# A nanobody against a DUF6894 domain-containing protein from Microvirga

The nanobody covers a surface of this Microvirga DUF6894 domain-containing protein where a helical face meets strands and loops, presenting aliphatic and aromatic side chains among polar and charged ones. All structures and binding effects described here are inferred by computation, not observed.

Target sequence: MRYYFHLVSDQTQFLDHTGLDIPDLATAKDEVQNTLAQLRRTMDDVEDWAGWRLEVVSSEGSLLCSVSLMATVH

Starting nanobody: QVQLVETGGGSVQAGDSLTLSCAASERIIIYGALGWYRQVPGKEREPVAALRSNDGSTNYADSVEGRFTISRDNAKNTMYLRMSSLKPEDTAVYYCAATILNDRGDEYDYWGQGTQVTVSS

Folding the sequences together gives this model.
Amino acid sequence: MRYYFHLVSDQTQFLDHTGLDIPDLATAKDEVQNTLAQLRRTMDDVEDWAGWRLEVVSSEGSLLCSVSLMATVH
Amino acid sequence: QVQLVETGGGSVQAGDSLTLSCAASERIIIYGALGWYRQVPGKEREPVAALRSNDGSTNYADSVEGRFTISRDNAKNTMYLRMSSLKPEDTAVYYCAATILNDRGDEYDYWGQGTQVTVSS
Repeated sequence: MRYYFHLVSDQTQFLDHTGLDIPDLATAKDEVQNTLAQLRRTMDDVEDWAGWRLEVVSSEGSLLCSVSLMATVH
Repeated sequence: QVQLVETGGGSVQAGDSLTLSCAASERIIIYGALGWYRQVPGKEREPVAALRSNDGSTNYADSVEGRFTISRDNAKNTMYLRMSSLKPEDTAVYYCAATILNDRGDEYDYWGQGTQVTVSS
């Protein structure tokens, strides 16, 4: 199944226009955690992380999962 | 850190085609812009092609428009530059570049080591 991984905030968004073919939502949630770890290693000088989240969206446009960039830090 | 590795360079004749590949170590490059640059010794590095991940739009230098195509395979975290109708003036070291959380395509934070393309007349 194809899942899209959008990085979004209230004011700005970086959309995943291509997505990944992944067997199921549980595996897609694992990919979310991998992406968060990569972003955290890259973003040590990034401004306010508050309000940023990764959203998993189905091919039909349904929001399946939303994880704040701040939630796993604290 | 994001690592970028170019492959596919080589020596060809004018009129030939080549496809360069740029493999990225991390998928977070989709949250920004990707590009190809080239450099001839003694000159400044110049932009060749750019791909904005946010909307998928592309831009090309006038000297390569119609001949080169930038594309991406997200399953492989790989960007491509398909070069056709090559000319001797396309001879250069080609670099792939990426930025994250910036989709304007004019400032790049991550660069590959470069791959040589040589086009003989």

Numbering is sequential along each chain and follows no antibody scheme. Every substitution is in the nanobody, and each variant is built on, and compared with, the running best.

1. Ile28Gln and Tyr31Gly change CDR1, where Ile28 lies against target Gln38, Leu39 and Thr42. Tyr31 hydrogen-bonds to the target's Phe5 backbone and contacts its Leu7, Phe14 and Thr35. The pair is predicted to weaken binding greatly, and no reliable complex emerges. Lost hydrophobic contact is a likely cause, though either substitution could be responsible.

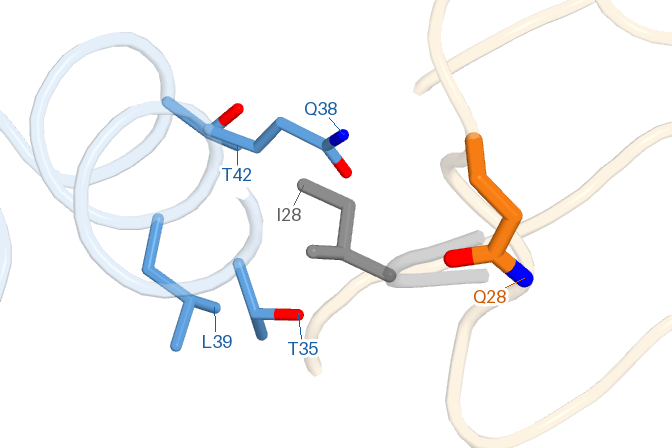
Ile28Gln superposed on the earlier pose, with the old side chain gray, the new one orange, and target Thr35, Gln38, Leu39 and Thr42 blue. Here and below, any dashes link polar atoms that lie close in one sampled model; the description keeps to bonds found in a majority of the models.

2. Gly32Ser adds a small polar side chain to a CDR1 residue that only grazes target Phe14. The change is predicted to be neutral and is not kept. Serine makes no persistent contact with the target, so it probably has little to contribute.

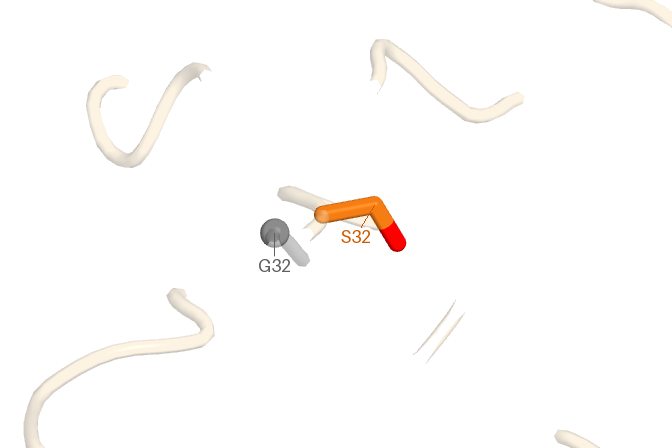
Gly32Ser, with no target residue near enough to be drawn.

3. Arg27Gly and Ile30Leu alter CDR1 residues that both reach target Asp16, the arginine through a salt bridge. Arg27 also touches target Leu20 and hydrogen-bonds to the Gly19 backbone and, through its own backbone, to Gln38. The predicted effect is negative, with an uncertain binding pose. Removing the arginine side chain is the more drastic change and the likelier cause, but it is not isolated.

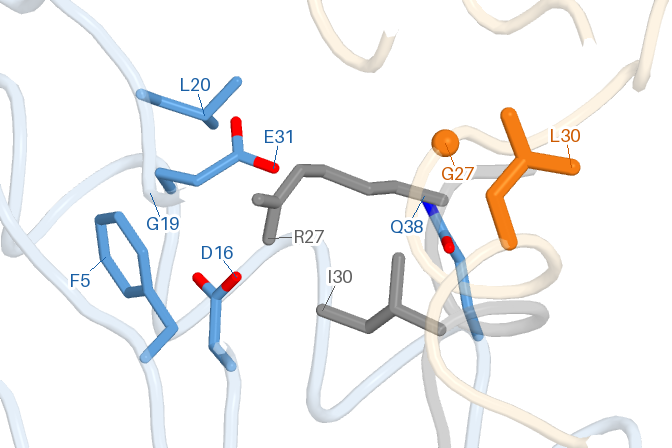
Arg27Gly and Ile30Leu superposed on the earlier pose, near target Asp16, Gly19, Leu20 and Gln38.

4. Ile28Asn and Tyr31Val replace the isoleucine on the target helix and the tyrosine beside target Leu7 and Phe14. This variant is computed to be strongly unfavorable and cannot be placed with confidence. Asparagine is polar, while valine lacks tyrosine's reach and hydroxyl, so both sites may suffer.

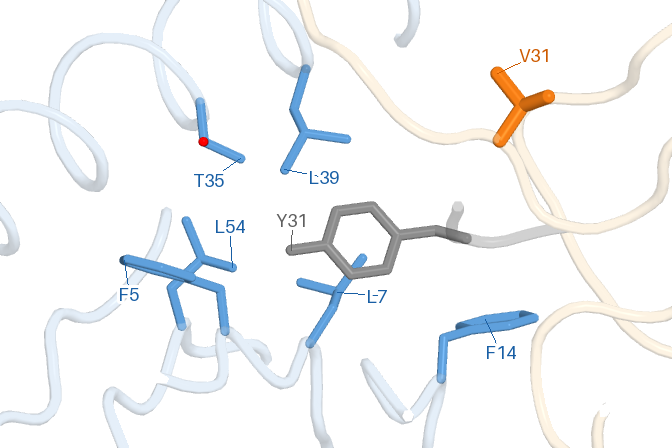
Tyr31Val superposed on the earlier pose, among target Phe5, Leu7, Phe14 and Thr35.

5. Glu26Asp shortens a CDR1 residue that touches target Gln38 and pairs with Arg41, while Tyr31Asp replaces the ring beside target Leu7. Together they are predicted to be highly deleterious, leaving no dependable pose. A carboxylate should suit the hydrophobic surroundings of position 31 poorly, and the shorter acid at 26 may add to the cost.

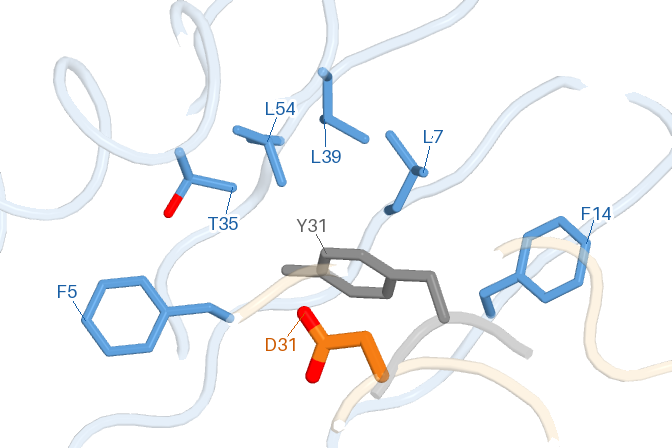
Tyr31Asp superposed on the earlier pose, with target Phe5, Leu7, Phe14 and Leu39.

6. Gly32Leu puts a hydrophobic side chain on the glycine skirting target Phe14. Predicted binding is essentially unchanged, and the running best stands. Leucine finds no lasting partner. Nanobody Ser53 gains contact with target Phe14, perhaps offsetting the loss of Glu26's salt bridge and of hydrogen bonds from nanobody Asn54 and Asn74 to target His17 and Thr18, respectively.

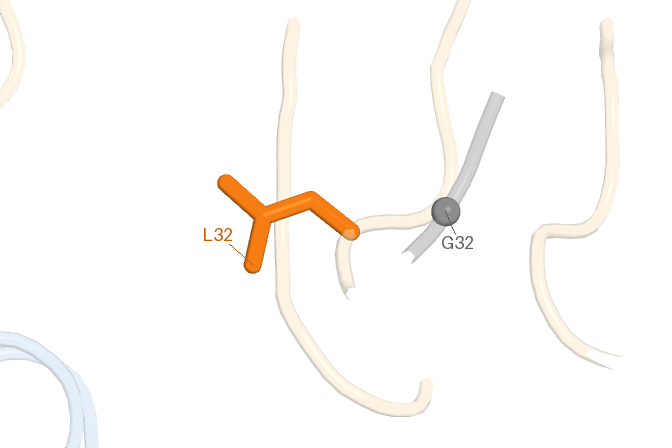
Gly32Leu, with no target residue within drawing distance.

7. Tyr31Arg changes only the tyrosine that bonds to the target's Phe5 backbone. It is predicted to weaken binding severely, and the complex is poorly defined. Arginine can donate hydrogen bonds, but it brings charge and lacks an aromatic ring. The site probably needs tyrosine's shape and nonpolar surface, which also fits the paired substitutions here.

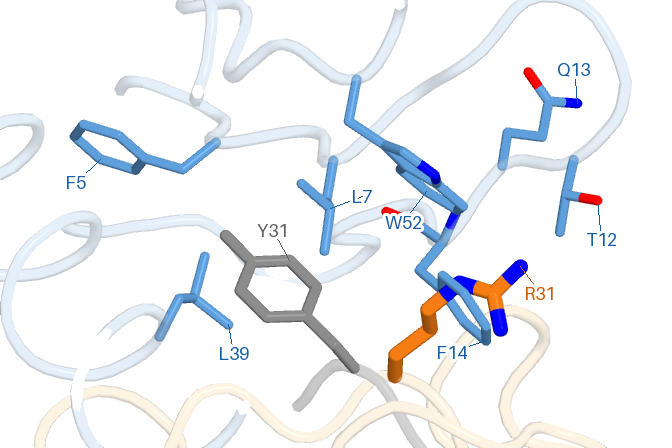
Tyr31Arg superposed on the earlier pose, near target Phe5, Leu7, Phe14 and Trp52.

8. Leu101Ala trims a CDR3 side chain resting on target Phe14 and Met43. The substitution is predicted to be beneficial and becomes the running best. Ala101 now touches target Trp49 and nanobody Tyr110 reaches target Thr42, although nanobody Asn54 loses its backbone hydrogen bond to target His17. The smaller residue may let CDR3 settle more comfortably.

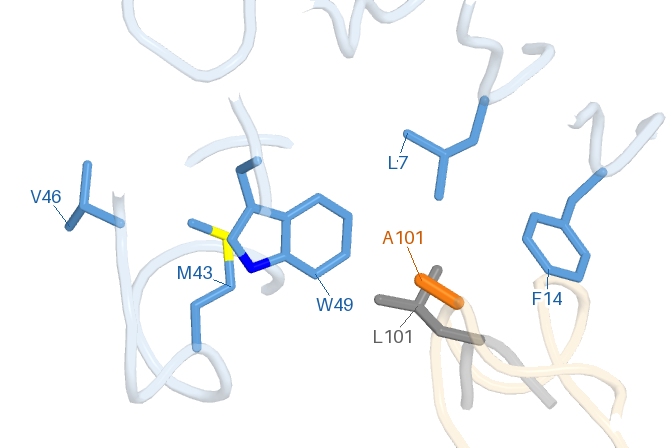
Leu101Ala with target Phe14, Met43 and Trp49.

9. Ile100Leu moves the branch point of a CDR3 side chain in glancing contact with target Leu39 and Thr42. The predicted effect is strongly negative. Leucine only brushes Thr42. Ala101 gains target Phe14, but nanobody Asp103 loses it, and Arg27 loses its bond to the target's Gly19 backbone. These shifts hardly explain so large a penalty; isoleucine may help shape the loop.

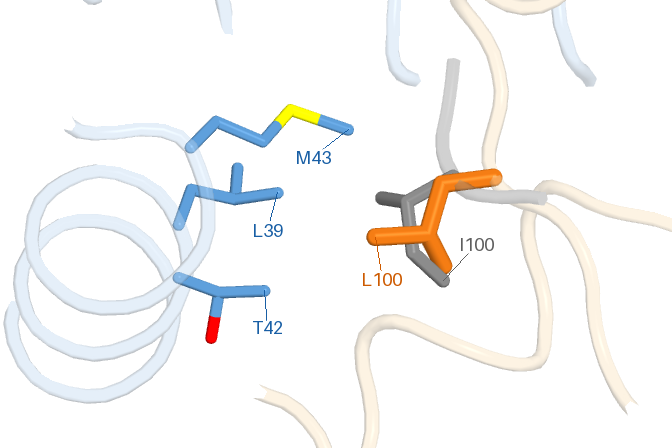
Ile100Leu beside target Leu39, Thr42 and Met43.

10. Ile30Leu and Gly32Phe change the CDR1 residues lying against target Asp16 and at the edge of Phe14, respectively. The combination is computed to be favorable, and both are carried forward. Leu30 stays against Asp16, while Phe32 reaches target Thr42. Nanobody Ser53 gains target Phe14, and Ile100 and Asn102 take over from Ala101 at target Trp49, while framework Asn74 leaves target Thr18. The ring may fill space that serine and leucine could not, but credit belongs to the pair.

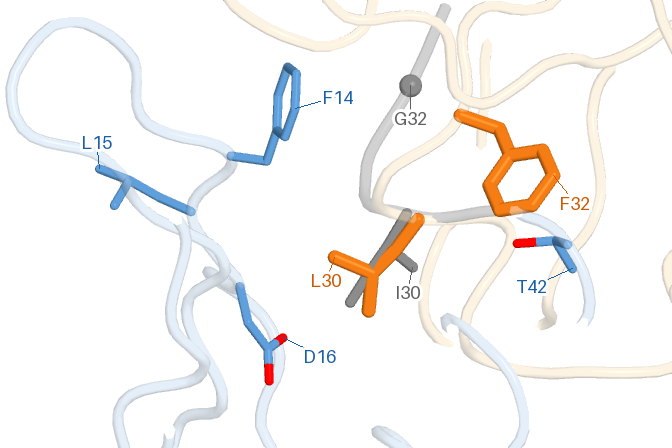
Ile30Leu and Gly32Phe with target Phe14, Leu15, Asp16 and Thr42.

11. Arg104Asn removes a positive charge from a CDR3 residue with no consistent target contact. It is predicted to be neutral and is left behind. Asparagine does not engage the target either, suggesting that this position contributes little at this stage.

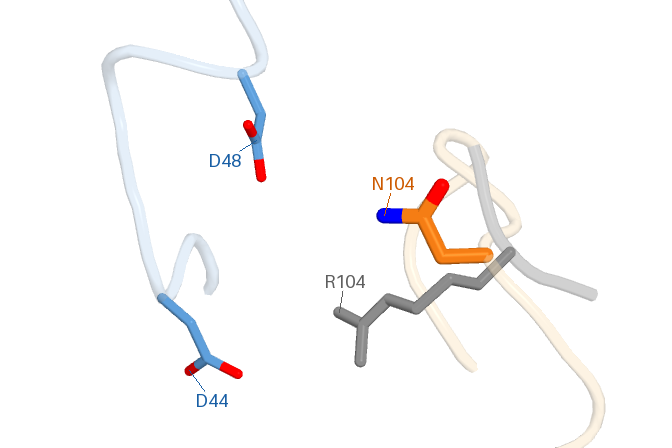
Arg104Asn near target Asp44 and Asp48.

12. Leu30Lys places a positive charge against target Asp16, and Asp103Asn neutralizes a CDR3 residue currently without a stable partner. The variant is predicted to be markedly deleterious. Lys30 forms a salt bridge with Asp16, but Arg27 loses its own, along with its contacts to target Gly19 and Leu20. Lysine seems to displace a better-connected residue, although Asn103, still unengaged, cannot be excluded as a cause.

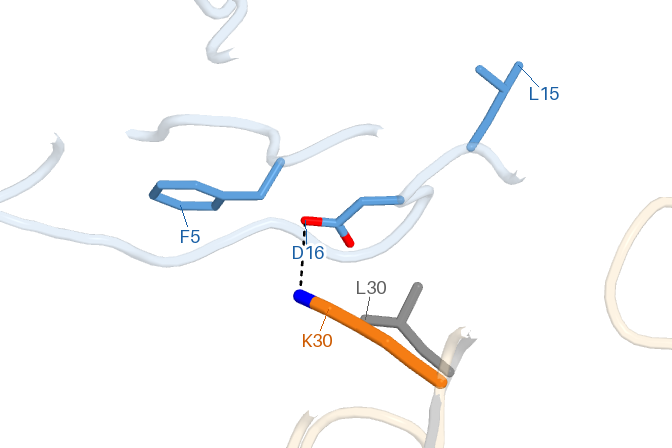
Leu30Lys with target Phe5, Leu15 and Asp16.

13. Ile29Thr makes a CDR1 residue smaller and more polar at a position that does not regularly touch the target. Binding is predicted to weaken sharply, and no trustworthy pose results. Direct contacts do not explain this; Ile29 may support the loop that presents Ile28 and Tyr31.

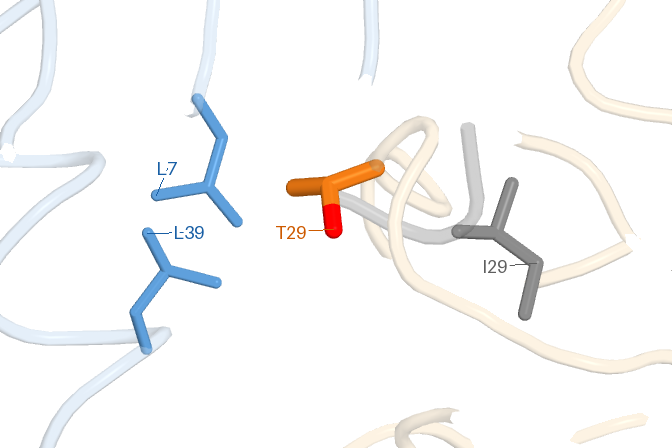
Ile29Thr superposed on the earlier pose, near target Leu7 and Leu39.

14. Leu30Pro replaces the residue against target Asp16, and Ser53Ala removes a hydroxyl from the CDR2 residue touching target Phe14. The pair is computed to be very unfavorable, with no well-defined complex. Proline could distort the CDR1 backbone, but the two effects cannot be separated.

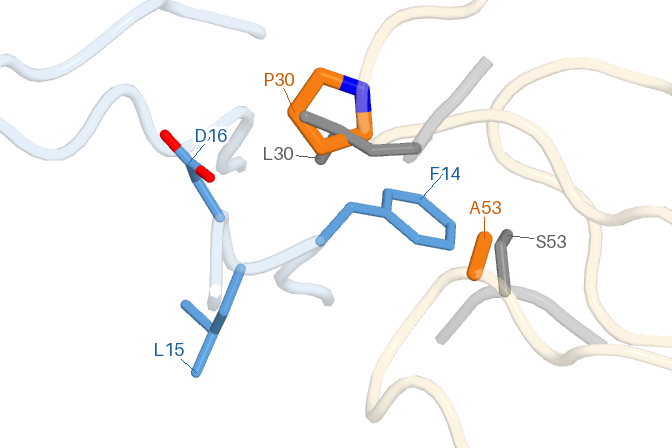
Ser53Ala and Leu30Pro with target Phe14, Leu15 and Asp16.

15. Ile28Leu exchanges isomers against Gln38 and Leu39 of the target helix. The predicted effect is large and negative. Leucine keeps both contacts, but nanobody Phe32 loses target Thr42. Hydrophobicity alone appears insufficient, and isoleucine's β-branched shape may help position CDR1.

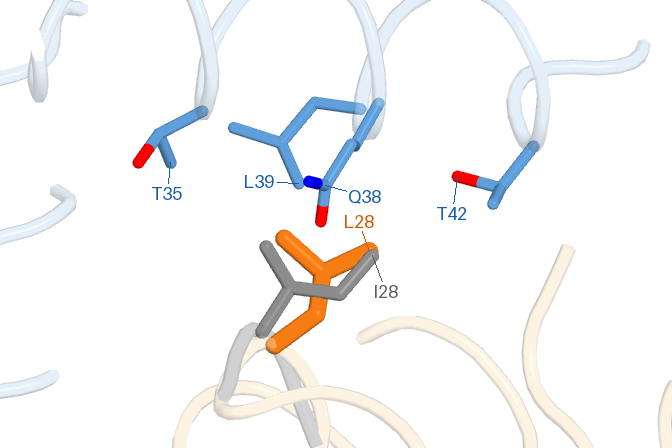
Ile28Leu against target Thr35, Gln38, Leu39 and Thr42.

16. Glu26Asp shortens the side chain now touching and hydrogen-bonding to target Gln38, while Asp103Tyr adds a ring at an unengaged CDR3 position. They are predicted to weaken binding substantially, and the pose becomes unreliable. Aspartate may fall short of its partner, or tyrosine may disturb CDR3; neither is tested alone.

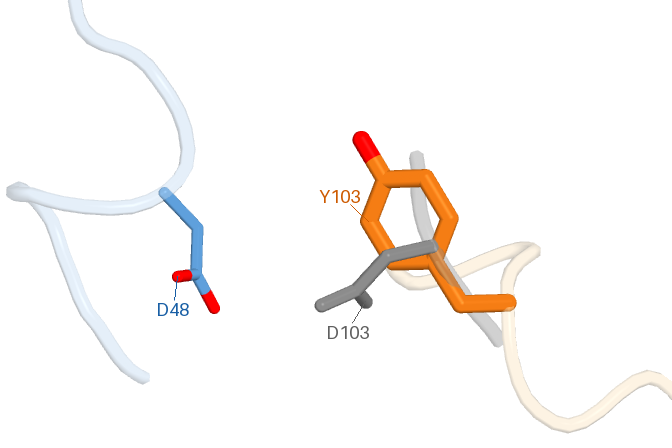
Asp103Tyr superposed on the earlier pose, near target Asp48.

17. Tyr110Gln replaces a CDR3 ring resting on target Thr42 with a flexible amide. It is predicted to strengthen binding and becomes the running best. Gln110 only skims Thr42, but Glu26 regains its salt bridge to target Arg41, Tyr31 adds contact with target Phe5, and Ile100 reaches target Phe14 as Ser53 leaves it. Nanobody Asp109 also ceases to lie near the like charge of target Asp44. Less bulk probably allows a better overall fit.

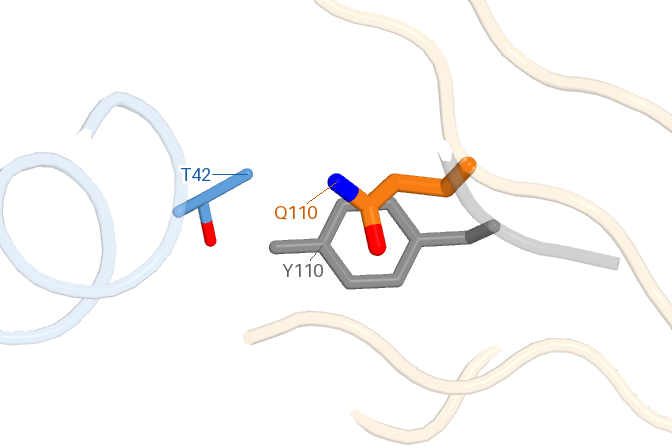
Tyr110Gln beside target Thr42.

18. Ile28Tyr introduces an aromatic ring against target Gln38 and Leu39. The substitution is predicted to be strongly deleterious. Tyrosine retains both contacts and Tyr31 gains target Leu54, but nanobody Arg104 loses a contact it had by now acquired with target Asp48. The contacts explain little, though a requirement for isoleucine's shape would fit every variant at this position.

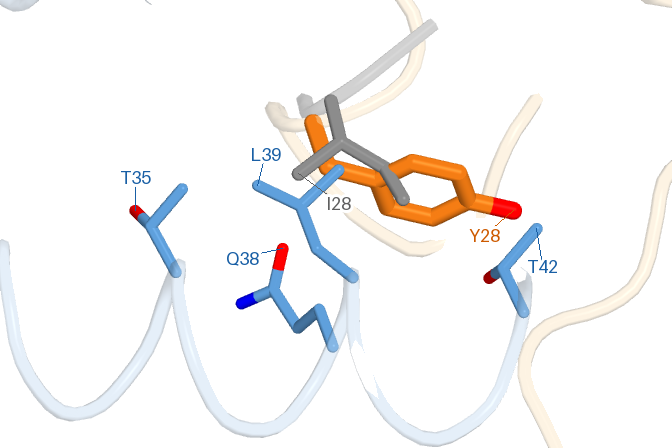
Ile28Tyr against target Thr35, Gln38, Leu39 and Thr42.

The overall best is variant 17, carrying Ile30Leu, Gly32Phe, Leu101Ala and Tyr110Gln. It is predicted to bind much more strongly than the starting design, and its interface is modelled with confidence.

Final nanobody: QVQLVETGGGSVQAGDSLTLSCAASERIILYFALGWYRQVPGKEREPVAALRSNDGSTNYADSVEGRFTISRDNAKNTMYLRMSSLKPEDTAVYYCAATIANDRGDEYDQWGQGTQVTVSS

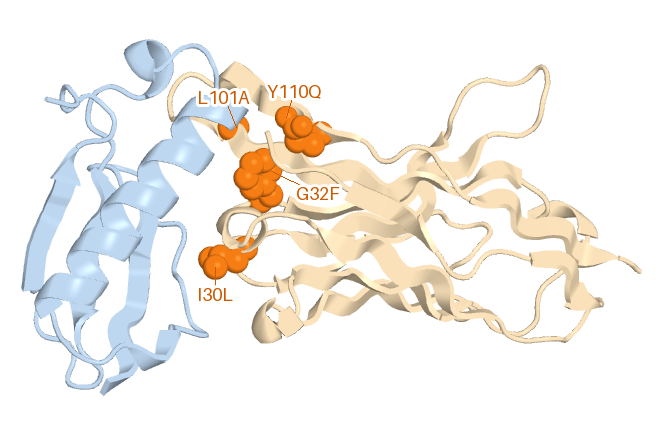
The final complex, with the target pale blue, the nanobody pale orange and the side chains that differ from the start as orange spheres.

The predictions favor a precisely shaped CDR1 on this target. Tyr31 supplies a ring against target Phe5, Leu7 and Phe14 and a hydrogen bond to the Phe5 backbone, while Ile28 supplies a β-branched hydrophobe against target Gln38 and Leu39. On less direct evidence, a long acid suits position 26, reaching target Gln38 and Arg41, and arginine suits position 27, engaging target Asp16, Gly19 and Leu20. Leu30 and Phe32 are favored as a pair.

In CDR3, the predictions favor isoleucine at 100, against target Phe14 and Trp49, with less bulk at 101 and 110. In the final model, Asn102, Arg104 and Tyr108 make polar contacts with target Asp48, and Asp103 hydrogen-bonds to target Ser9 and Thr12, though the value of these contacts is not established. Nanobody Asp106 remains near the like charge of Asp48.

The predictions argue against charge at 31, a lysine at 30 that may compete with Arg27, and seemingly conservative replacements of the isoleucines at 28, 29 and 100, even where the side chain has little contact with the target.